# Substitutions in a minibinder against HypA

The target is the hydrogenase maturation factor HypA from Piscirickettsiaceae.

Target sequence: MHEYSIVQALIEQCESLAQEHRACQVSKVSVKVGQLSGVEPYLLQTAFEAFKKTSEVCRRAELDMQIQAVEVFCLGCGETNRLSEHHYVCPACQSDRVTITDGKEMFLMQLEMA

Starting binder sequence: QNNNGGDVVRPVDGNTIRVTLDRPIDASGLKRFMARIERRFLRELRRLGRPLSRREAIRVMIRVLLDEIPRTSSPSNRRFGRRFILVLRQ

A model of the two together, with the target as the first chain:
């Protein structure tokens, strides 16, 4: 159910962008899926395949997913690092003053259309 | 020709263009709307106090969506909610 809402929003955005560029078909949808997004890649793919058929513009589109590791910025030392799931401390200086800069959300990055 | 509001537009082959978004769109922005829908759906299940068939569950979900759509100020959430109802009715 969660993936259904994401796919519907994604298809709507693709339709809007296709209209903006006067395209009739979207052939590829590229998304970045953060590891902390709560989005299950298999379920997202399954939902996309089902819901794309309700869209004349997107019915033949392929979904391309890139899984994005968590990235943080350390307020202690100014470094940006990728982290494993369980340790949100700066690997360089061991500070716990880190801000997540990537890997928390899912983003539409790019489309191919005609 | 190549830039339309900061997005990068490039030909790929034939009639196909690639649009790379200058500002990637947060596709997870509907999570809060759908979390609210789910909470209300679960509240209805508790109120009814019995297991529901798939068809009954779909009717409850549609009722919750119909009630929540006018309450969101987001046009995107409204359009999504309406499309979701159409899918559930298939």
């Amino acid at each position: 159910m969660h993936e259904y809402s994401i796919v519907q929003a994604l298809i709507e955005q693709c339709e809007s962008l296709a209209q903006e560029h006067r395209a009739c078909q979207v052939s590829k949808v590229s998304v970045k899926v953060g590891q902390l997004s709560g989005v299950e890649p298999y379920l997202l793919q399954t939902a996309f395949e089902a819901f794309k058929k309700t869209s004349e513009v997107c019915r033949r589109a392929e979904l391309d997913m890139q899984i994005q590791a968590v990235e943080v910025f350390c307020l202690g030392c100014g470094e940006t690092n990728r982290l494993s799931e369980h340790h949100y401390v700066c690997p360089a200086c061991q500070s716990d003053r880190v801000t997540i800069t990537d890997g928390k959300e899912m983003f539409l990055m790019q489309l191919e259309m005609a | 020709q190549n830039n339309n509001g900061g997005d990068v537009v490039r030909p790929v082959d034939g009639n196909t263009i690639r649009v790379t978004l200058d500002r990637p769109i947060d596709a997870s922005g509907l999570k809060r709307f759908m979390a609210r829908i789910e909470r209300r759906f679960l509240r209805e299940l508790r109120r009814l106090g019995r297991p529901l068939s798939r068809r009954e569950a779909i009717r409850v979900m549609i009722r919750v969506l119909l009630d929540e759509i006018p309450r969101t100020s987001s046009p995107s959430n409204r359009r999504f909610g309406r499309r979701f109802i159409l899918v559930l009715r298939q």

The structures and effects on binding described here come from a prediction model, so they are presumably sensible estimates, but none has been measured.

## 1. Ile17→Thr

Ile17→Thr, in the binder's second strand, comes out behind in the prediction. The isoleucine lies against target His21 and Met113 and shares a backbone hydrogen bond with Met113. With threonine, the binder cannot be placed reliably, which suggests that a polar hydroxyl suits this spot poorly.

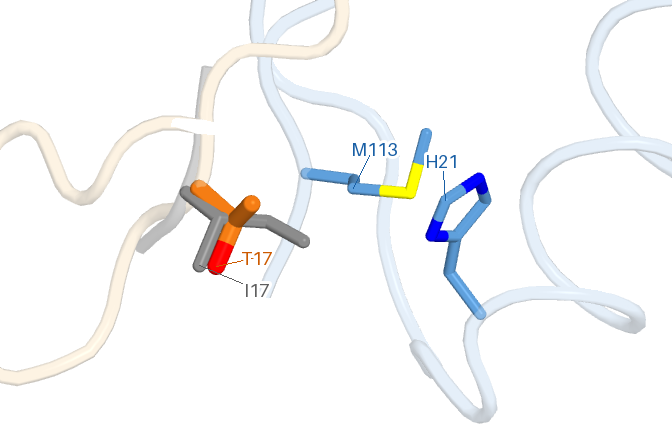
Ile17→Thr, with the old side chain gray, the new one orange, and target His21 and Met113 blue. In every panel, a dashed line is a polar contact in that particular model; the text goes by what most predictions agree on, which may be fewer bonds.

## 2. Lys31→Leu

In the binder's first helix, Lys31→Leu leaves the prediction about level and is not kept. Leucine still touches target His2 but trades a hydrogen bond to the target's Ser37 backbone for contact with its Ile6. Gains and losses, here and elsewhere in the helices, may cancel.

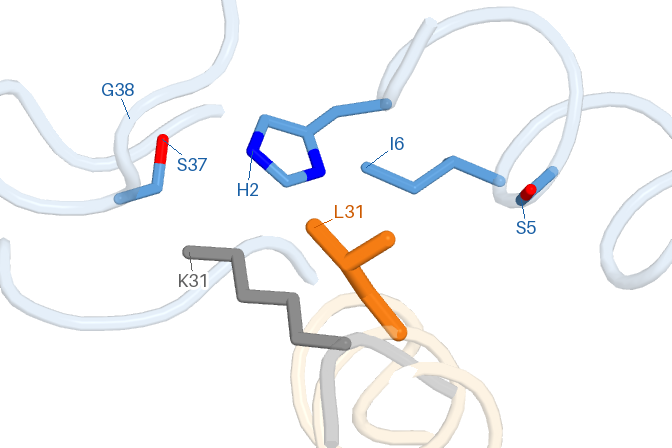
Lys31→Leu beside target His2, Ser5, Ile6 and Ser37.

## 3. Asn4→Glu

The Asn4→Glu variant is expected to bind about as well as the parent sequence, which stays in place. The binder's N-terminal loop loses a hydrogen bond to target Glu20, apparently a dispensable one.

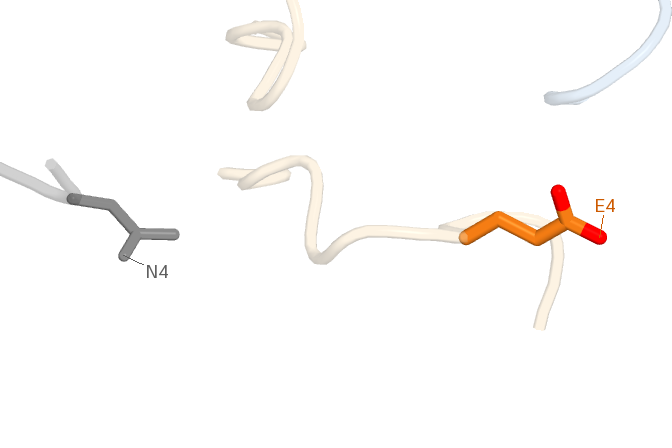
Asn4→Glu, with the old binder superimposed on the new pose and no target residue near enough to draw.

## 4. Gln1→Asn

Gln1→Asn makes no appreciable difference to the prediction and is set aside. Neither amide at the binder's tip engages the target consistently, and the few contacts lost in the helices have no evident cost.

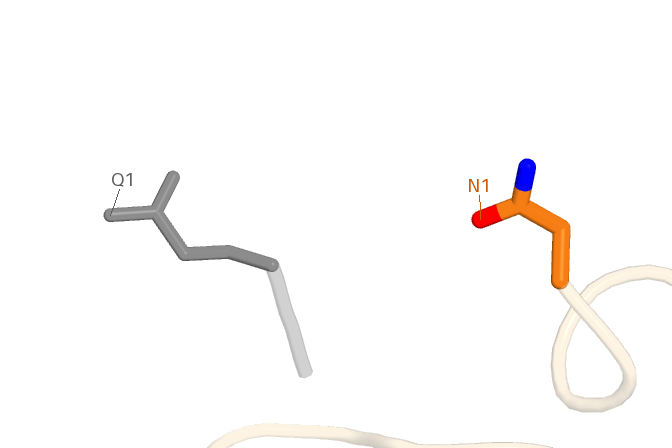
Gln1→Asn, with the old binder overlaid on the new pose and no target residue within drawing range.

## 5. Ile17→Val

With Ile17→Val the prediction is again even, so isoleucine stays. Valine no longer reaches target His21 but preserves both the packing and the backbone bond with Met113. Since valine is close to threonine in shape, the earlier setback probably reflects polarity more than size.

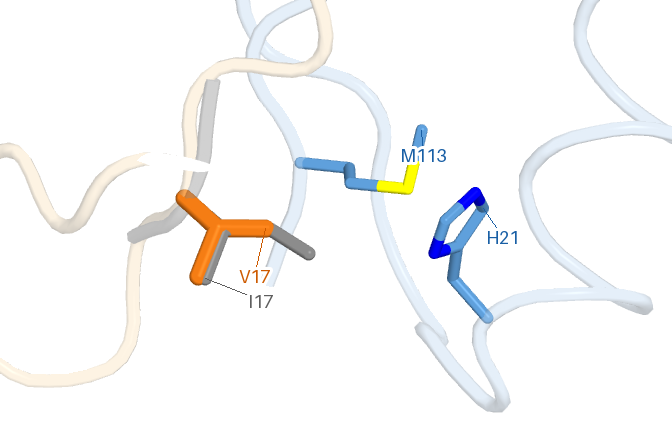
Ile17→Val next to target His21 and Met113.

## 6. Ala27→Leu

Ala27→Leu, in the loop before the binder's first helix, comes out far ahead in the prediction and enters the parent sequence. Alanine touches only target Met106. Leucine keeps that contact and its backbone hydrogen bond while also reaching target Ile6, Leu10, Phe107 and Leu108.

Filling this hydrophobic pocket between the target's helix and strand is the likely benefit. A new salt bridge from binder Arg32 to target Glu105 may contribute, although other contacts of the first helix disappear.

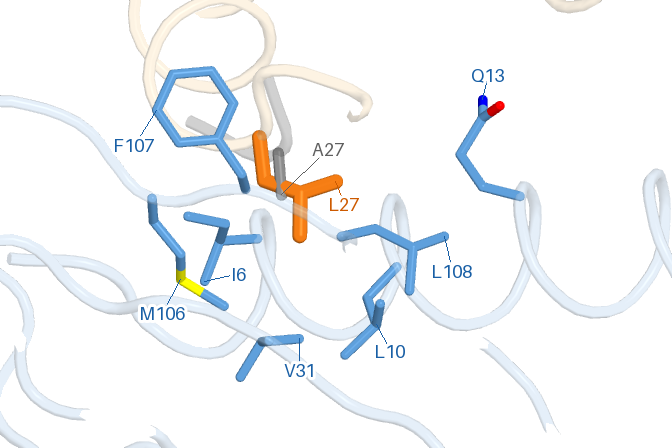
Ala27→Leu among target Ile6, Leu10, Met106, Phe107 and Leu108.

## 7. Val19→Ala

The Val19→Ala variant is expected to be a stronger binder and is carried forward with Leu27. This second-strand residue gives up its contacts with target His21 and Met113 but retains its backbone bond to target Leu111.

The binder also settles differently. Its Val9 now meets target His21, and its Asp22 pairs with the backbone of target Leu108 and touches Met109, which binder Leu21 and Pro24 leave. The smaller side chain plausibly permits a better fit along the target strand.

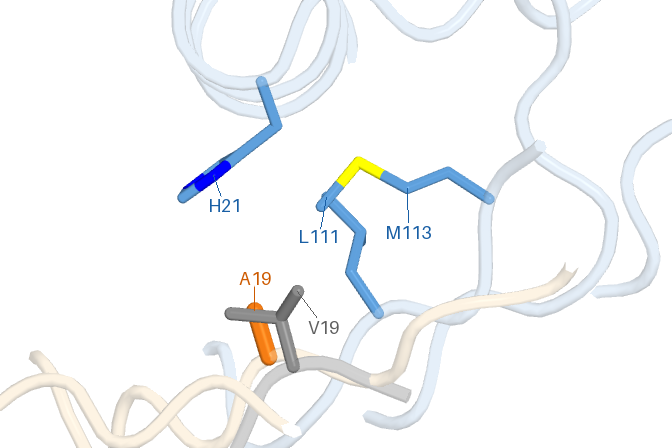
Val19→Ala near target His21, Leu111 and Met113.

## 8. Arg83→Ile

Arg83→Ile falls far behind in the prediction and is dropped. From the binder's third helix, arginine forms a salt bridge with target Glu15, hydrogen-bonds to Gln8 and rests against Phe51 and Thr54. Isoleucine can supply neither polar interaction, which may be why the variant has no dependable placement.

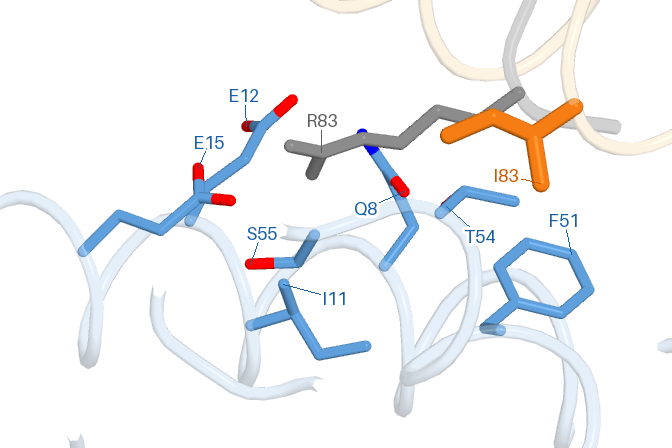
Arg83→Ile facing target Gln8, Glu15, Phe51 and Thr54.

## 9. Ile17→Leu

Ile17→Leu comes out ahead in the prediction, joining Ala19 and Leu27 in the parent sequence. Leucine maintains the backbone bond and packing with target Met113 and lets go of His21. Valine did the same without benefit, though before the binder moved, so the contacts alone do not explain this gain.

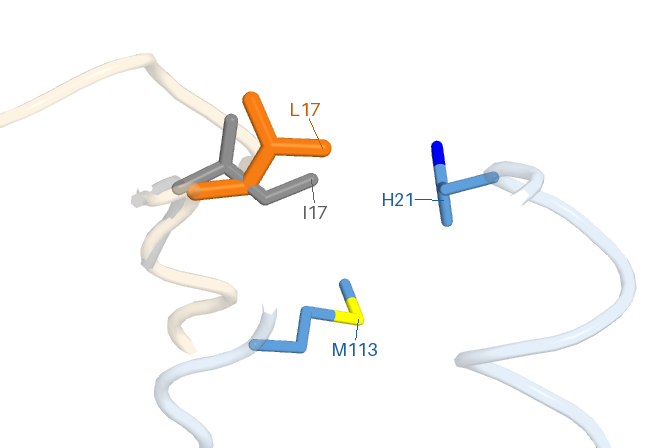
Ile17→Leu alongside target His21 and Met113.

## 10. Ala19→Val

The reversion Ala19→Val is expected to make a much weaker binder, and alanine stays. Valine recovers target His21 and Met113, but the binder moves again, losing the contact from its Val9 to His21 and the backbone bond from its Asp22 to target Leu108. This mirrors variant 7 and supports the idea that bulk at position 19 governs how the binder sits.

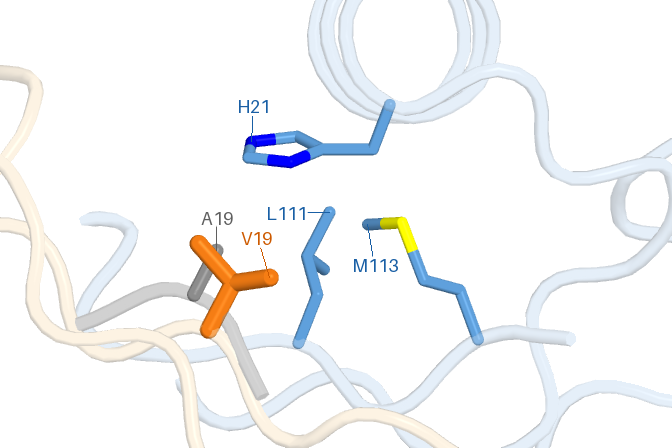
Ala19→Val with target His21, Leu111 and Met113.

## 11. Glu38→Val

Glu38→Val, in the binder's first helix, lands far behind the parent sequence in the prediction. Glutamate accepts a hydrogen bond from the backbone of target Met1, as a valine side chain cannot. The variant's position becomes uncertain, so this link to the target's N-terminus may help locate the helix.

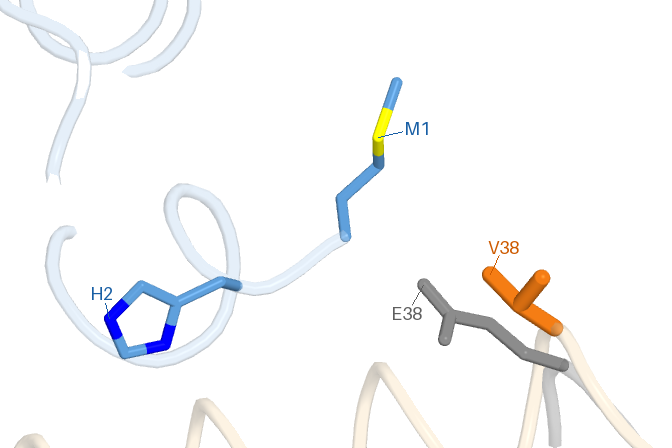
Glu38→Val near target Met1 and His2, with the variant superimposed on the earlier design's pose.

## 12. Gln90→Leu

A much weaker binder is expected from Gln90→Leu, and it is not retained. The binder's last residue had hydrogen-bonded to the backbone of target Ala50 and leaned on Lys53, whereas leucine only grazes Ala50. Losing that polar attachment is a plausible cause, though binder Leu21 also parts from target Leu111.

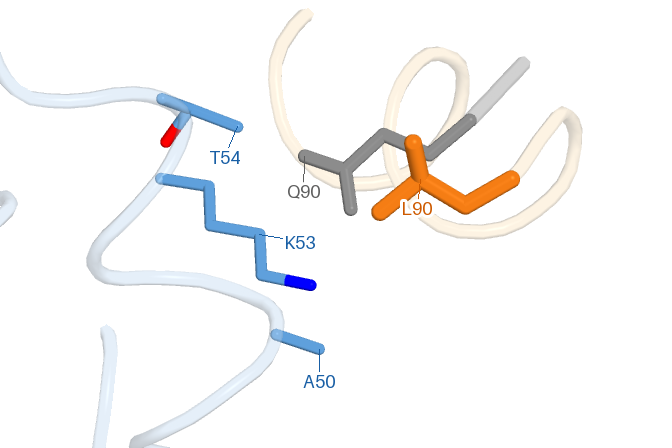
Gln90→Leu by target Ala50, Lys53 and Thr54.

## 13. Leu27→Ala

Leu27→Ala, which restores the starting residue, comes out ahead in the prediction and is kept. By now the leucine has left most of its pocket and touches only target Ile6. Alanine contacts both Ser5 and Ile6 there. Nearby, the backbone of binder Pro24 gains a hydrogen bond to target Gln13 and binder Ile25 reaches target Ala9, while the bond from binder Asp22 to target Leu108 is lost.

Leucine seems to help only while it fills the pocket. Once it is displaced, its bulk may hinder the loop.

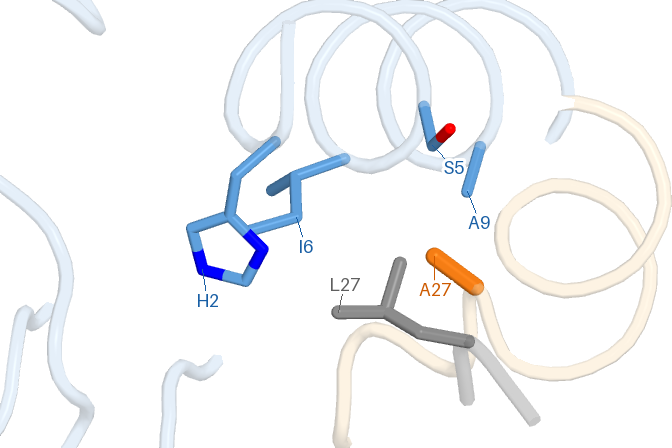
Leu27→Ala against target His2, Ser5, Ile6 and Ala9.

## 14. Leu17→Phe

Binder Leu17→Phe roughly ties with the parent sequence in the prediction, so leucine remains. The ring holds on to target Met113 and adds His21 and Ala23. However, binder Val9 loses His21 and binder Asp7 approaches the similarly charged target Glu20, perhaps offsetting the extra packing.

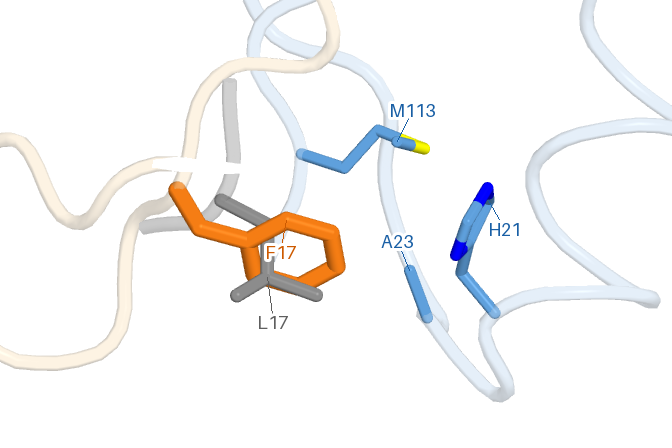
Leu17→Phe beside target His21, Ala23 and Met113.

## 15. Val87→Arg

Val87→Arg, in the binder's third helix, is expected to weaken binding and is discarded. Arginine keeps valine's contacts with target Ala50 and Phe51 and adds a hydrogen bond to Tyr4, but binder Met34 loses target Met1. A charge on this largely nonpolar patch may cost more than the bond returns.

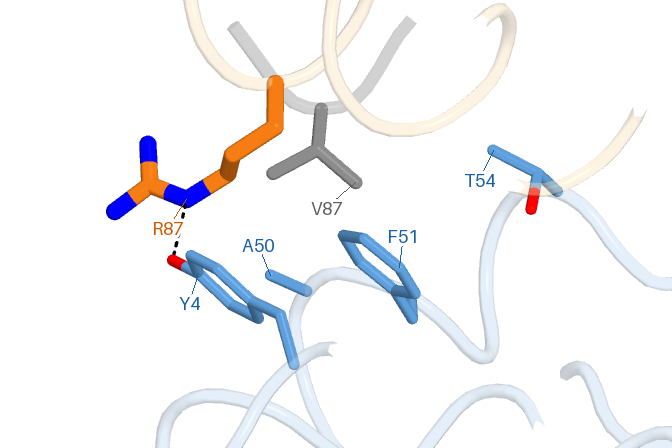
Val87→Arg near target Tyr4, Ala50, Phe51 and Thr54.

## 16. Arg18→Glu

The charge reversal Arg18→Glu leaves predicted binding essentially unchanged and is not adopted. This second-strand residue loses its salt bridge to target Glu112 and puts a negative charge beside it, while gaining a hydrogen bond to target Gln110. Either the new bond compensates or the bridge matters little.

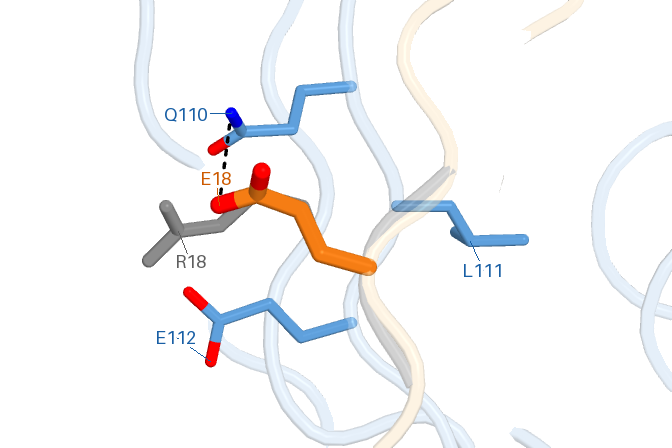
Arg18→Glu across from target Gln110, Leu111 and Glu112.

## 17. Val9→Gln

Val9→Gln, in the binder's first strand, comes out neither ahead nor behind in the prediction, and valine stays. The contact with target His21 disappears without replacement, so it is probably not the main source of Ala19's advantage.

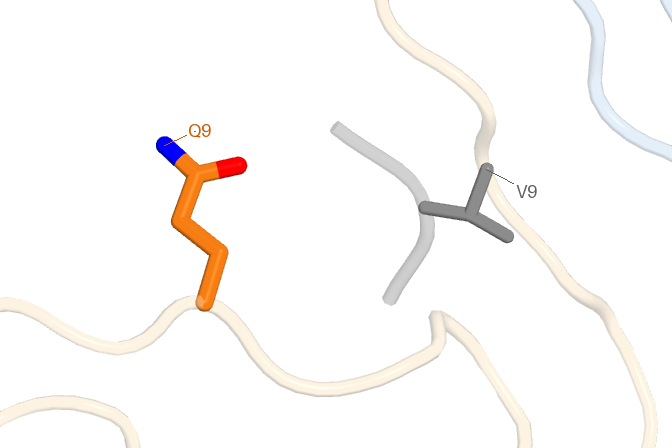
Val9→Gln, with the old binder overlaid on the new pose and no target residue close enough to show.

## The resulting design and what HypA favors

The best design is variant 13, which comes out far ahead of the start in the prediction and has a confidently modelled interface. With position 27 back at alanine, its net change is Ile17→Leu/Val19→Ala.

Final binder sequence: QNNNGGDVVRPVDGNTLRATLDRPIDASGLKRFMARIERRFLRELRRLGRPLSRREAIRVMIRVLLDEIPRTSSPSNRRFGRRFILVLRQ

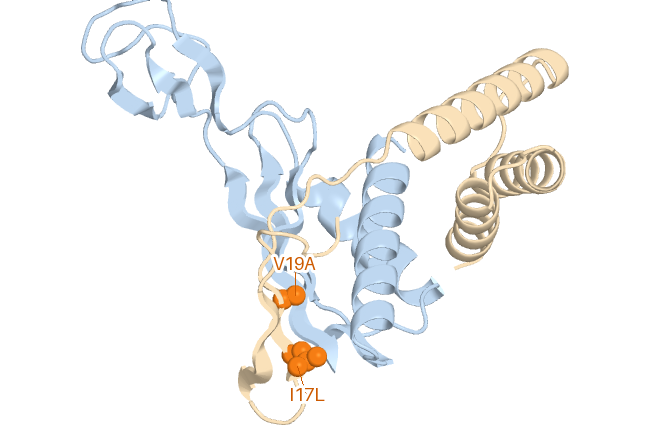
The final complex, with the target pale blue, the binder pale orange and the side chains that differ from the start as orange spheres.

The predictions favor a binder whose backbone pairs with the target strand from Met106 to Met113, here through binder positions 17, 19, 21, 23 and 25. Position 17 does best with a hydrophobic side chain, leucine or phenylalanine, and position 19 with alanine over valine. They also appear to favor an aliphatic side chain in the pocket formed by target Leu10, Met106, Phe107 and Leu108. Binder Ile25 fills it in the final design, where position 27 is better left small.

On the target's helices, the predictions favor binder Arg83 facing target Gln8 and Glu15, and nonpolar Val87 against target Ala50 and Phe51. Binder Phe80 and Phe84 also cover target Tyr4 and Phe51, though neither was varied. Polar Glu38 and Gln90 are worth preserving in the binder, even though Gln90 is not among the final contacts.

The predictions argue against threonine at binder position 17, arginine at 87, and aliphatic replacements at 38, 83 and 90. Positions 1, 4, 9, 18 and 31 each tolerate the one substitution tried.